Designing a nanobody against a Rhizobium DUF982 protein

The target is a DUF982 domain-containing protein from Rhizobium: MTIFEKPIQPRDFRCLSLAVMSWYRHFGIKVGEHDSQILCSAAIQLFNDGTTDVEALTAGLLEMFPAPDLLKINAPTSQSIH

The starting nanobody, numbered sequentially rather than by an antibody scheme, is: EVQLLESGGGEVQPGGSLRLSCAASGFTFRPLFMSWYRQAPGKQREWVSTILLSGSTYYAESVKGRFTISRDNAKNTLYLQMSSLRAEDTAVYYCAAQALVYDPDDPDDDDLPDYWGQGTLVTVKP

The predicted pose of the binder on its target:
């Protein structure tokens, strides 16, 4: 569960979605349900750490997952920060 | 074809409870997040709550502690459990879903489509 210290707004969900889409577009790979879950959880973590701009969120996702194979790791919560 | 069908609305006394359902069908992919919105007469549509694929949940301040969003993946159904209802909760409640569409073989097909139900009316009697 991700903890937010400020109220999340509807536009924030749109920004998170755009960042996830930008990640897929960068590598030219088709959207997948499991991959989207991992990317969305990571985008929320970046949002909680203060990154709220779509371009900055996208850059953060690319830094965390600089190759599509890194999403194939078997435990998204165990990989993400621990 | 994606369809979202809300149910469970009705009349309730102040302090009462209702459970709204949103049956989702026609998905070839599950949406990135699903949400409830509401619109009272003469007012703008207001965000109520969102649940993500991960199961993470988020609430508008006005409903926090009184409403619980959930989903049943086996039934493809979104729920909103409403309790401690007040007159100001009277509104048409809408189920919404946002999907992410990208196919590298057809880059003109990338999109963030929103799907909406037709709404279900909740009336909290004065």
């Amino acid at each position: 569960m991700t903890i937010f210290e400020k109220p999340i707004q509807p536009r924030d969900f749109r920004c998170l979605s755009l960042a996830v889409m930008s990640w897929y577009r960068h590598f030219g790979i088709k959207v997948g349900e499991h991959d989207s879950q991992i990317l969305c959880s990571a985008a929320i973590q970046l949002f909680n750490d203060g990154t709220t701009d779509v371009e900055a969120l996208t850059a953060g996702l690319l830094e965390m997952f600089p190759a599509p194979d890194l999403l194939k790791i078997n435990a998204p919560t165990s990989q993400s920060i621990h | 074809e994606v369809q979202l069908l809300e149910s469970g609305g009705g009349e309730v006394q102040p302090g009462g409870s209702l459970r709204l359902s949103c049956a989702a069908s026609g998905f070839t992919f599950r949406p990135l997040f699903m949400s409830w919105y509401r619109q009272a007469p003469g007012k703008q549509r207001e965000w109520v709550s969102t649940i993500l694929l991960s199961g993470s949940t988020y609430y508008a301040e006005s409903v926090k502690g009184r409403f619980t969003i959930s989903r049943d993946n086996a039934k493809n159904t979104l729920y909103l459990q409403m309790s401690s209802l007040r007159a100001e909760d009277t509104a048409v409640y809408y189920c919404a879903a946002q999907a992410l569409v990208y196919d590298p073989d057809d880059p003109d097909d990338d999109d963030l489509p929103d799907y909406w139900g037709q709404g279900t009316l909740v009336t909290v009697k004065p």

Every structure and binding outcome here is a computed prediction, not a measurement.

Adding Leu112Val to the binder should make binding tighter. In the binder's CDR3 loop, leucine lies against the target's Arg14, Ser17, Leu18 and Met21. Valine keeps the Met21 contact and makes a backbone hydrogen bond to Arg14, perhaps because a shorter side chain lets the loop settle closer to the helix. This variant becomes the incumbent, the design on which further replacements are made.

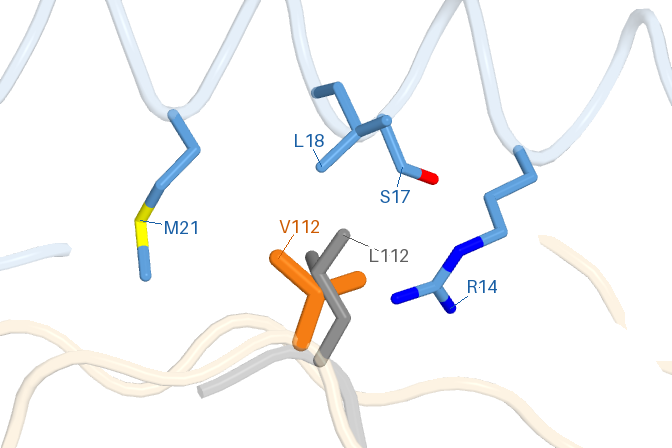
Leu112Val is shown with the old side chain in gray, the new one in orange, and the target's Arg14, Ser17, Leu18 and Met21 in blue. The close-ups each come from a single predicted structure, whose polar contacts are dashed; some don't hold up in repeat predictions, and the text doesn't count them.

The Phe33Asn + Leu52Lys variant's predicted affinity decreases sharply. In the incumbent, Phe33 of CDR1 touches the target's Phe13, Leu16 and Cys40, while Leu52 of CDR2 meets Phe13 and Ile44. The variant cannot be placed reliably on the target. Burying polar and charged groups against this oily patch is probably costly, though the blame cannot be divided between the replacements.

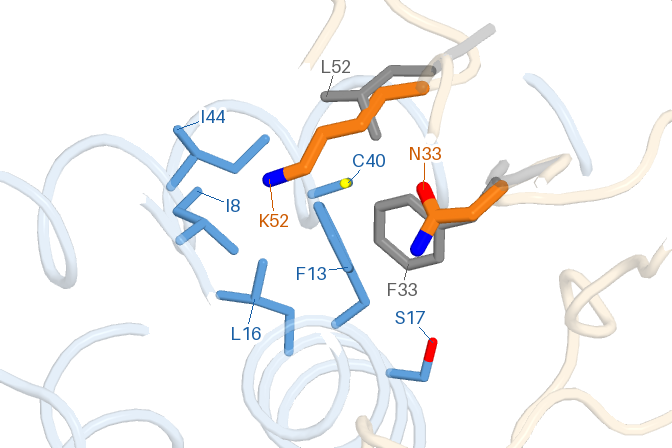
Phe33Asn + Leu52Lys is overlaid on the earlier pose, near target residues including Phe13, Leu16, Cys40 and Ile44.

The binder next receives Phe33Leu + Asp103Ser, and the predicted outcome is essentially no change. Leu33 still reaches the target's Phe13 but gives up Leu16 and Cys40, the latter picked up by the binder's Leu52. In CDR3, Ser103 only grazes the target's Lys30, with which aspartate forms a salt bridge. That bridge seems dispensable, but the incumbent stays.

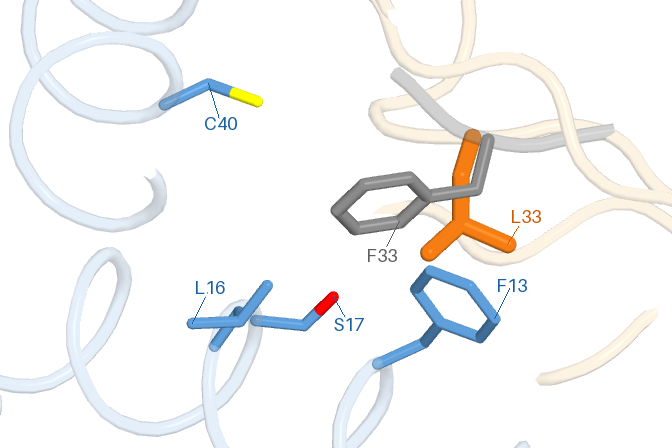
Phe33Leu is shown with the target's Phe13, Leu16, Ser17 and Cys40.

Against the target, Thr50Gln + Tyr102Lys is expected to make a far worse binder. Thr50 in CDR2 rests on the target's Phe13. Tyr102 in CDR3 spreads across the target's Met21, Tyr24, Arg25, Gly28 and Ile29, and shares a backbone hydrogen bond with Val31. No trustworthy pose emerges for the variant. Lysine might be repelled by Arg25, or glutamine might crowd Phe13.

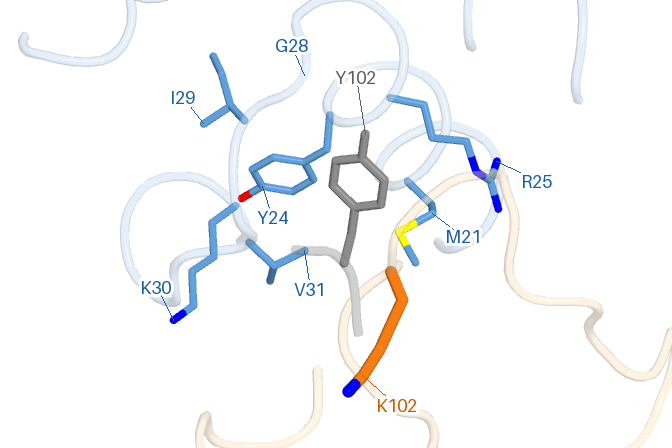
Tyr102Lys is overlaid on the earlier pose, near target residues including Met21, Tyr24, Arg25 and Val31.

In silico, the Gln98Leu variant's affinity declines relative to the incumbent. Glutamine at this CDR3 position hydrogen-bonds to the target's Ser17. Leucine cannot, and leans on the target's Phe13 and Arg14 instead. The added nonpolar contact apparently does not repay the loss of a polar partner.

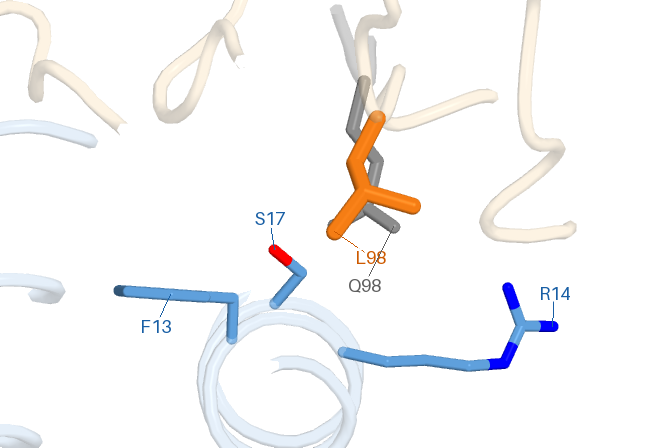
Gln98Leu is shown with the target's Phe13, Arg14 and Ser17.

The computed binding outcome for Tyr102Ile, compared with the incumbent, is a loss. Isoleucine touches the target's Met21, Tyr24 and Val31, but lacks tyrosine's contacts with Arg25, Gly28 and Ile29 and its backbone bond to Val31. The binder's Gln98 also loses its bond to the target's Ser17. A short, branched side chain may cover too little of this surface.

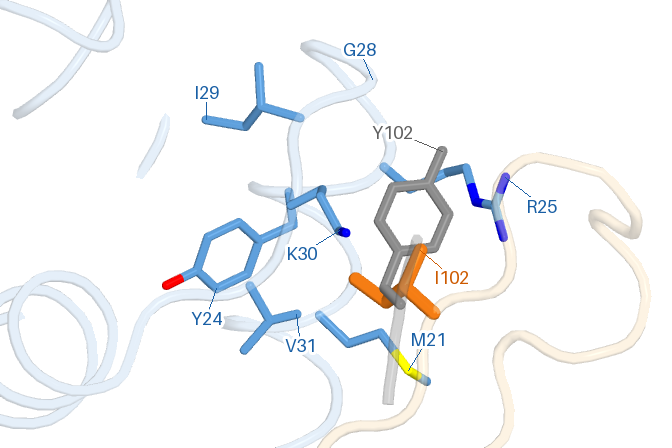
Tyr102Ile is shown with the target's Met21, Tyr24, Arg25 and Gly28 through Val31.

Adding Tyr58Pro + Pro104His should leave binding about the same. In CDR2, Pro58 keeps tyrosine's contacts with the target's Ile8 and Phe13 and adds Phe4. In CDR3, His104 lets go of the target's Gly28, Ile29 and Lys30, where proline sits. Gain and loss may cancel, although the pose also shifts, which blurs the comparison. Neither replacement is kept.

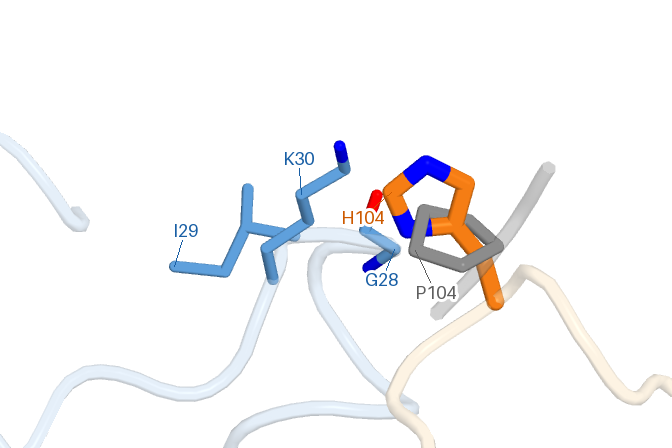
Pro104His is shown with the target's Gly28, Ile29 and Lys30.

The Tyr102Leu variant's modelled affinity decreases. Leucine meets the target's Met21, Arg25 and Val31, but loses Tyr24, Gly28, Ile29 and the backbone bond to Val31. The binder's Asp103 also parts from the target's Lys30. As with isoleucine, hydrophobicity alone seems a poor substitute for tyrosine's reach.

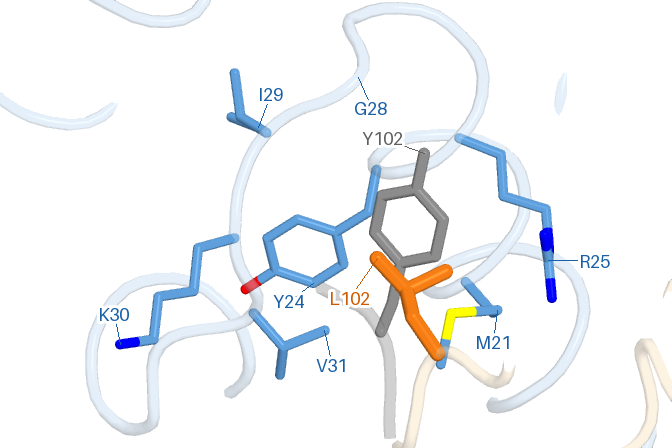
Tyr102Leu is shown with the target's Met21, Tyr24, Arg25 and Gly28 through Val31.

The binder next receives Phe33Leu + Tyr102Arg, and the predicted outcome is no real change, so the incumbent stands. Leu33 again holds only the target's Phe13. Arg102 touches the target's Met21 and Val31 and hydrogen-bonds to the backbone of Ile29, which may offset its closeness to the positive Arg25. The Val31 backbone bond and the salt bridge to Lys30 vanish here too, so their loss alone is unlikely to explain the leucine result.

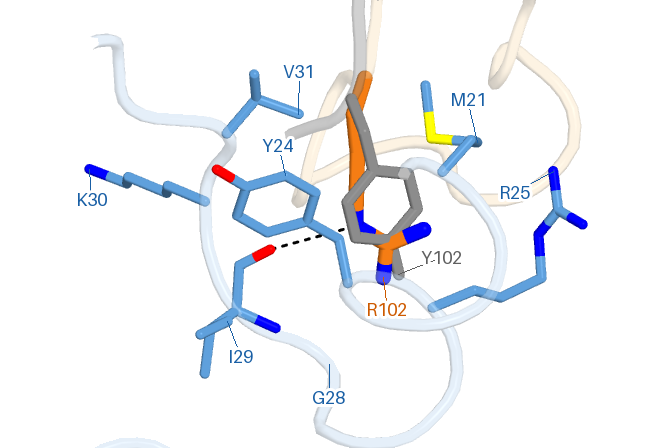
Tyr102Arg is shown with the target's Met21, Tyr24, Arg25 and Gly28 through Val31.

Against the target, Ser56Glu + Asp110Ser makes for a better binder in the prediction. Ser56 in CDR2 has no stable partner, whereas the longer glutamate hydrogen-bonds to the target's Ser41. In CDR3, Ser110 trades aspartate's salt bridge with the target's Arg25 for a hydrogen bond, and also touches Met21. Either replacement could be responsible, and both enter the new incumbent.

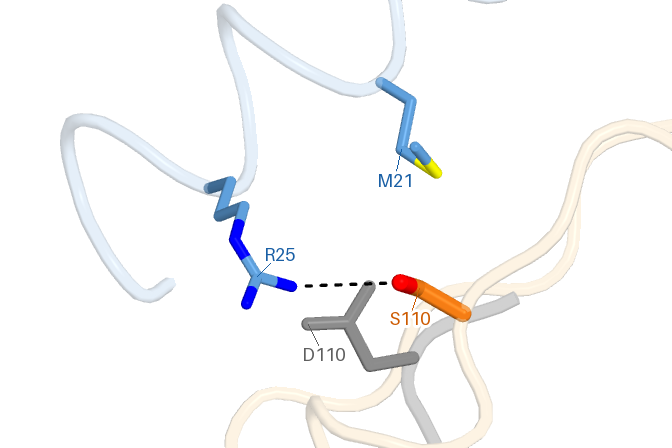
Asp110Ser is shown with the target's Met21 and Arg25.

In silico, the Ser54Leu + Tyr102Trp variant's affinity falls far below the incumbent's. In CDR2, Leu54 exchanges serine's hydrogen bond to the target's Ser41 for contacts with His34 and Gln37, including a backbone bond to the latter. Trp102 keeps the target's Tyr24, Arg25 and Val31, adding Met21 and a bond to Ile29's backbone, but the binder's Pro104 loses the target's Gly28 and Ile29. The missing Ser41 bond or the bulkier ring could be at fault.

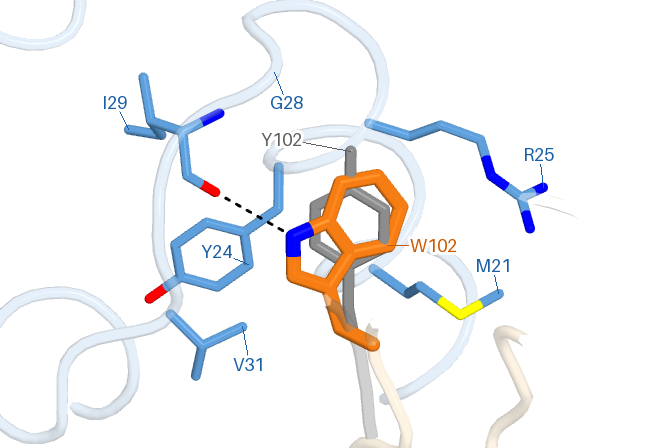
Tyr102Trp is shown with the target's Met21, Tyr24, Arg25, Gly28, Ile29 and Val31.

The predicted binding outcome for Tyr58Met, set against the incumbent, is a gain. Tyrosine at this stage touches the target's Phe4 and Ile44, and methionine keeps both while reaching Thr2. A flexible, nonpolar chain plausibly fits better than a rigid ring where the target's N-terminus meets the helix. Met58 is carried forward.

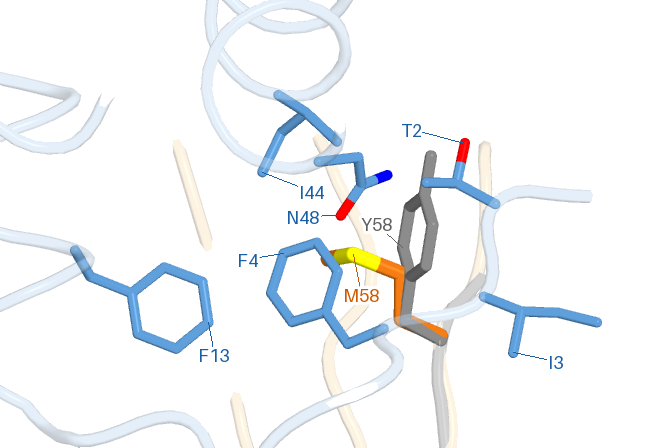
Tyr58Met is shown with the target's Thr2, Ile3, Phe4, Phe13, Ile44 and Asn48.

Adding Glu56Ser + Val112Leu, which restores two starting residues, should make binding much weaker. Ser56 drops the hydrogen bond to the target's Ser41. Leu112 makes the same contacts as valine, including the backbone bond to the target's Arg14, so that bond does not by itself explain valine's earlier advantage. The binder's Gln98 also loses the target's Phe13 and Arg14. The result supports keeping Glu56 and Val112 without separating their contributions.

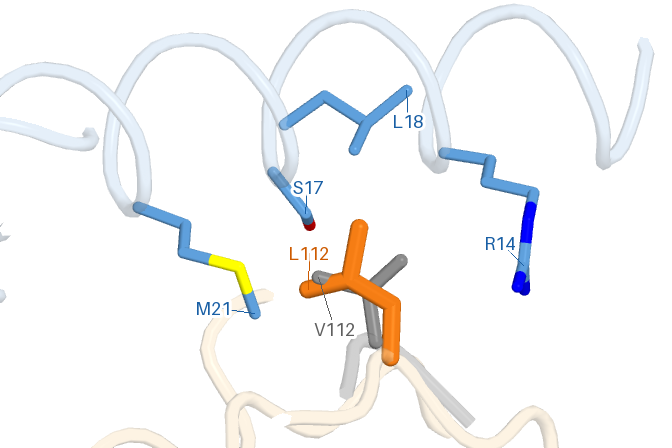
Val112Leu is shown with the target's Arg14, Ser17, Leu18 and Met21.

The Pro104Trp variant's computed affinity decreases. Proline nestles against the target's loop at Gly28, Ile29 and Lys30, while tryptophan finds no lasting contact, just as histidine found none. Proline's compact ring probably suits this spot and may help hold CDR3 in shape.

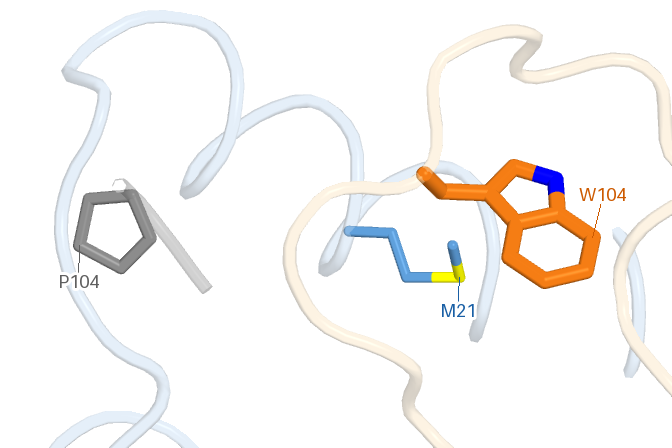
Pro104Trp is shown with the target's Met21, with the old binder overlaid on the new pose.

The binder next receives Val101Met, and the expected outcome is no appreciable change. Both side chains at this CDR3 position merely brush the target's Met21, so there seems little to gain or lose. The incumbent keeps its valine.

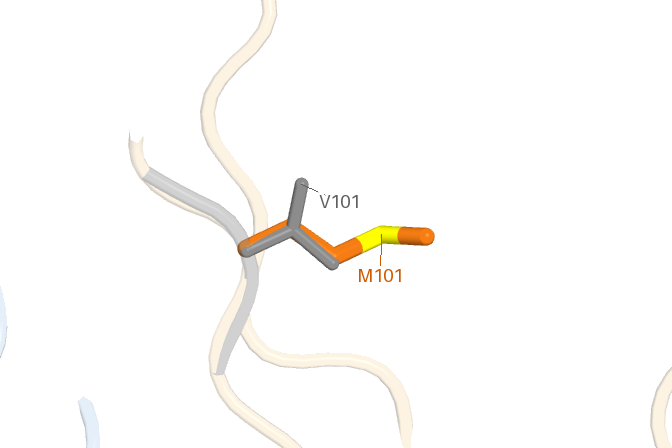
Val101Met is shown with no target residue close enough to draw.

Against the target, Leu32Asn is predicted to make a worse binder. Leucine in CDR1 sits against the target's Ser17, Val20 and Cys40. Asparagine keeps Cys40, touches Ser36 and hydrogen-bonds to Gln37's backbone, but leaves Ser17 and Val20. The new bond seems to be worth less than a nonpolar side chain bridging these helical stretches.

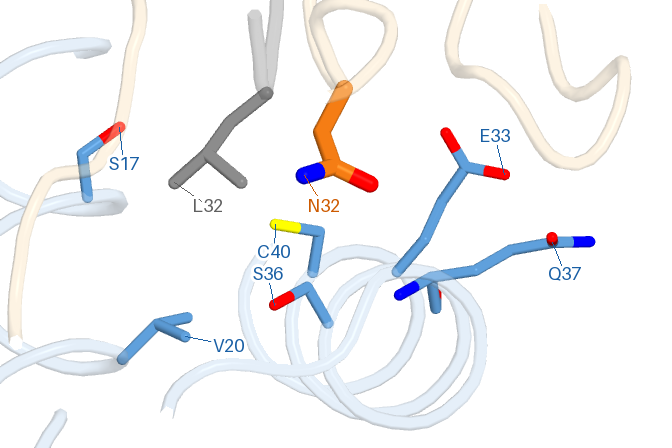
Leu32Asn is shown with the target's Ser17, Val20, Glu33, Ser36, Gln37 and Cys40.

In silico, the Ser54Gln variant's affinity declines relative to the incumbent. Like serine, glutamine touches the target's Gln37 and hydrogen-bonds to Ser41, so its own contacts offer no explanation. Nearby, however, the binder's Glu56 loses its bond to Ser41, and its Leu53 and Met58 lose the target's Ser36 and Ile44, respectively. The larger residue may unsettle its CDR2 neighbors.

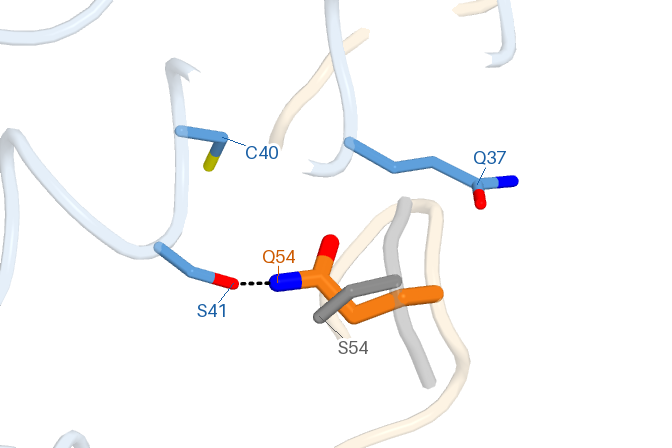
Ser54Gln is shown with the target's Gln37, Cys40 and Ser41.

The best design overall carries Ser56Glu + Tyr58Met + Asp110Ser + Leu112Val. It has a confidently modelled interface and is predicted to bind far better than the starting nanobody.

Its sequence is: EVQLLESGGGEVQPGGSLRLSCAASGFTFRPLFMSWYRQAPGKQREWVSTILLSGETMYAESVKGRFTISRDNAKNTLYLQMSSLRAEDTAVYYCAAQALVYDPDDPDDSDVPDYWGQGTLVTVKP

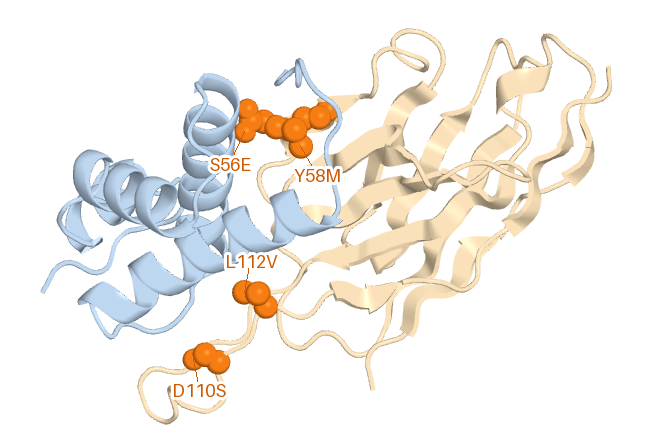
The final complex is shown with the target in pale blue, the binder in pale orange, and side chains that differ from the start as orange spheres.

For this target, the predictions favor a nonpolar core, with the binder's Leu32, Phe33 and Leu52 covering the target's Phe13, Leu16, Val20, Cys40 and Ile44. A flexible Met58 extends that cover to the target's N-terminus, and a compact Val112 fits along the helix from Arg14 to Met21. Farther along, they favor the binder's Pro104 against the target's Gly28 to Lys30 loop, and tyrosine at binder position 102, where arginine is tolerated alongside Phe33Leu.

Around the core, they favor well-sized polar side chains: a small Ser54 and a longer Glu56 to share the target's Ser41, Ser110 beside the target's Arg25, and Gln98 near the target's Ser17. The binder's Arg30 and Asp114 form salt bridges with the target's Glu33 and Arg14, though no variant tests them. The predictions discourage polar or charged replacements in the core, short aliphatic residues at binder position 102, leucine at 98, and extra bulk at 54 or 104.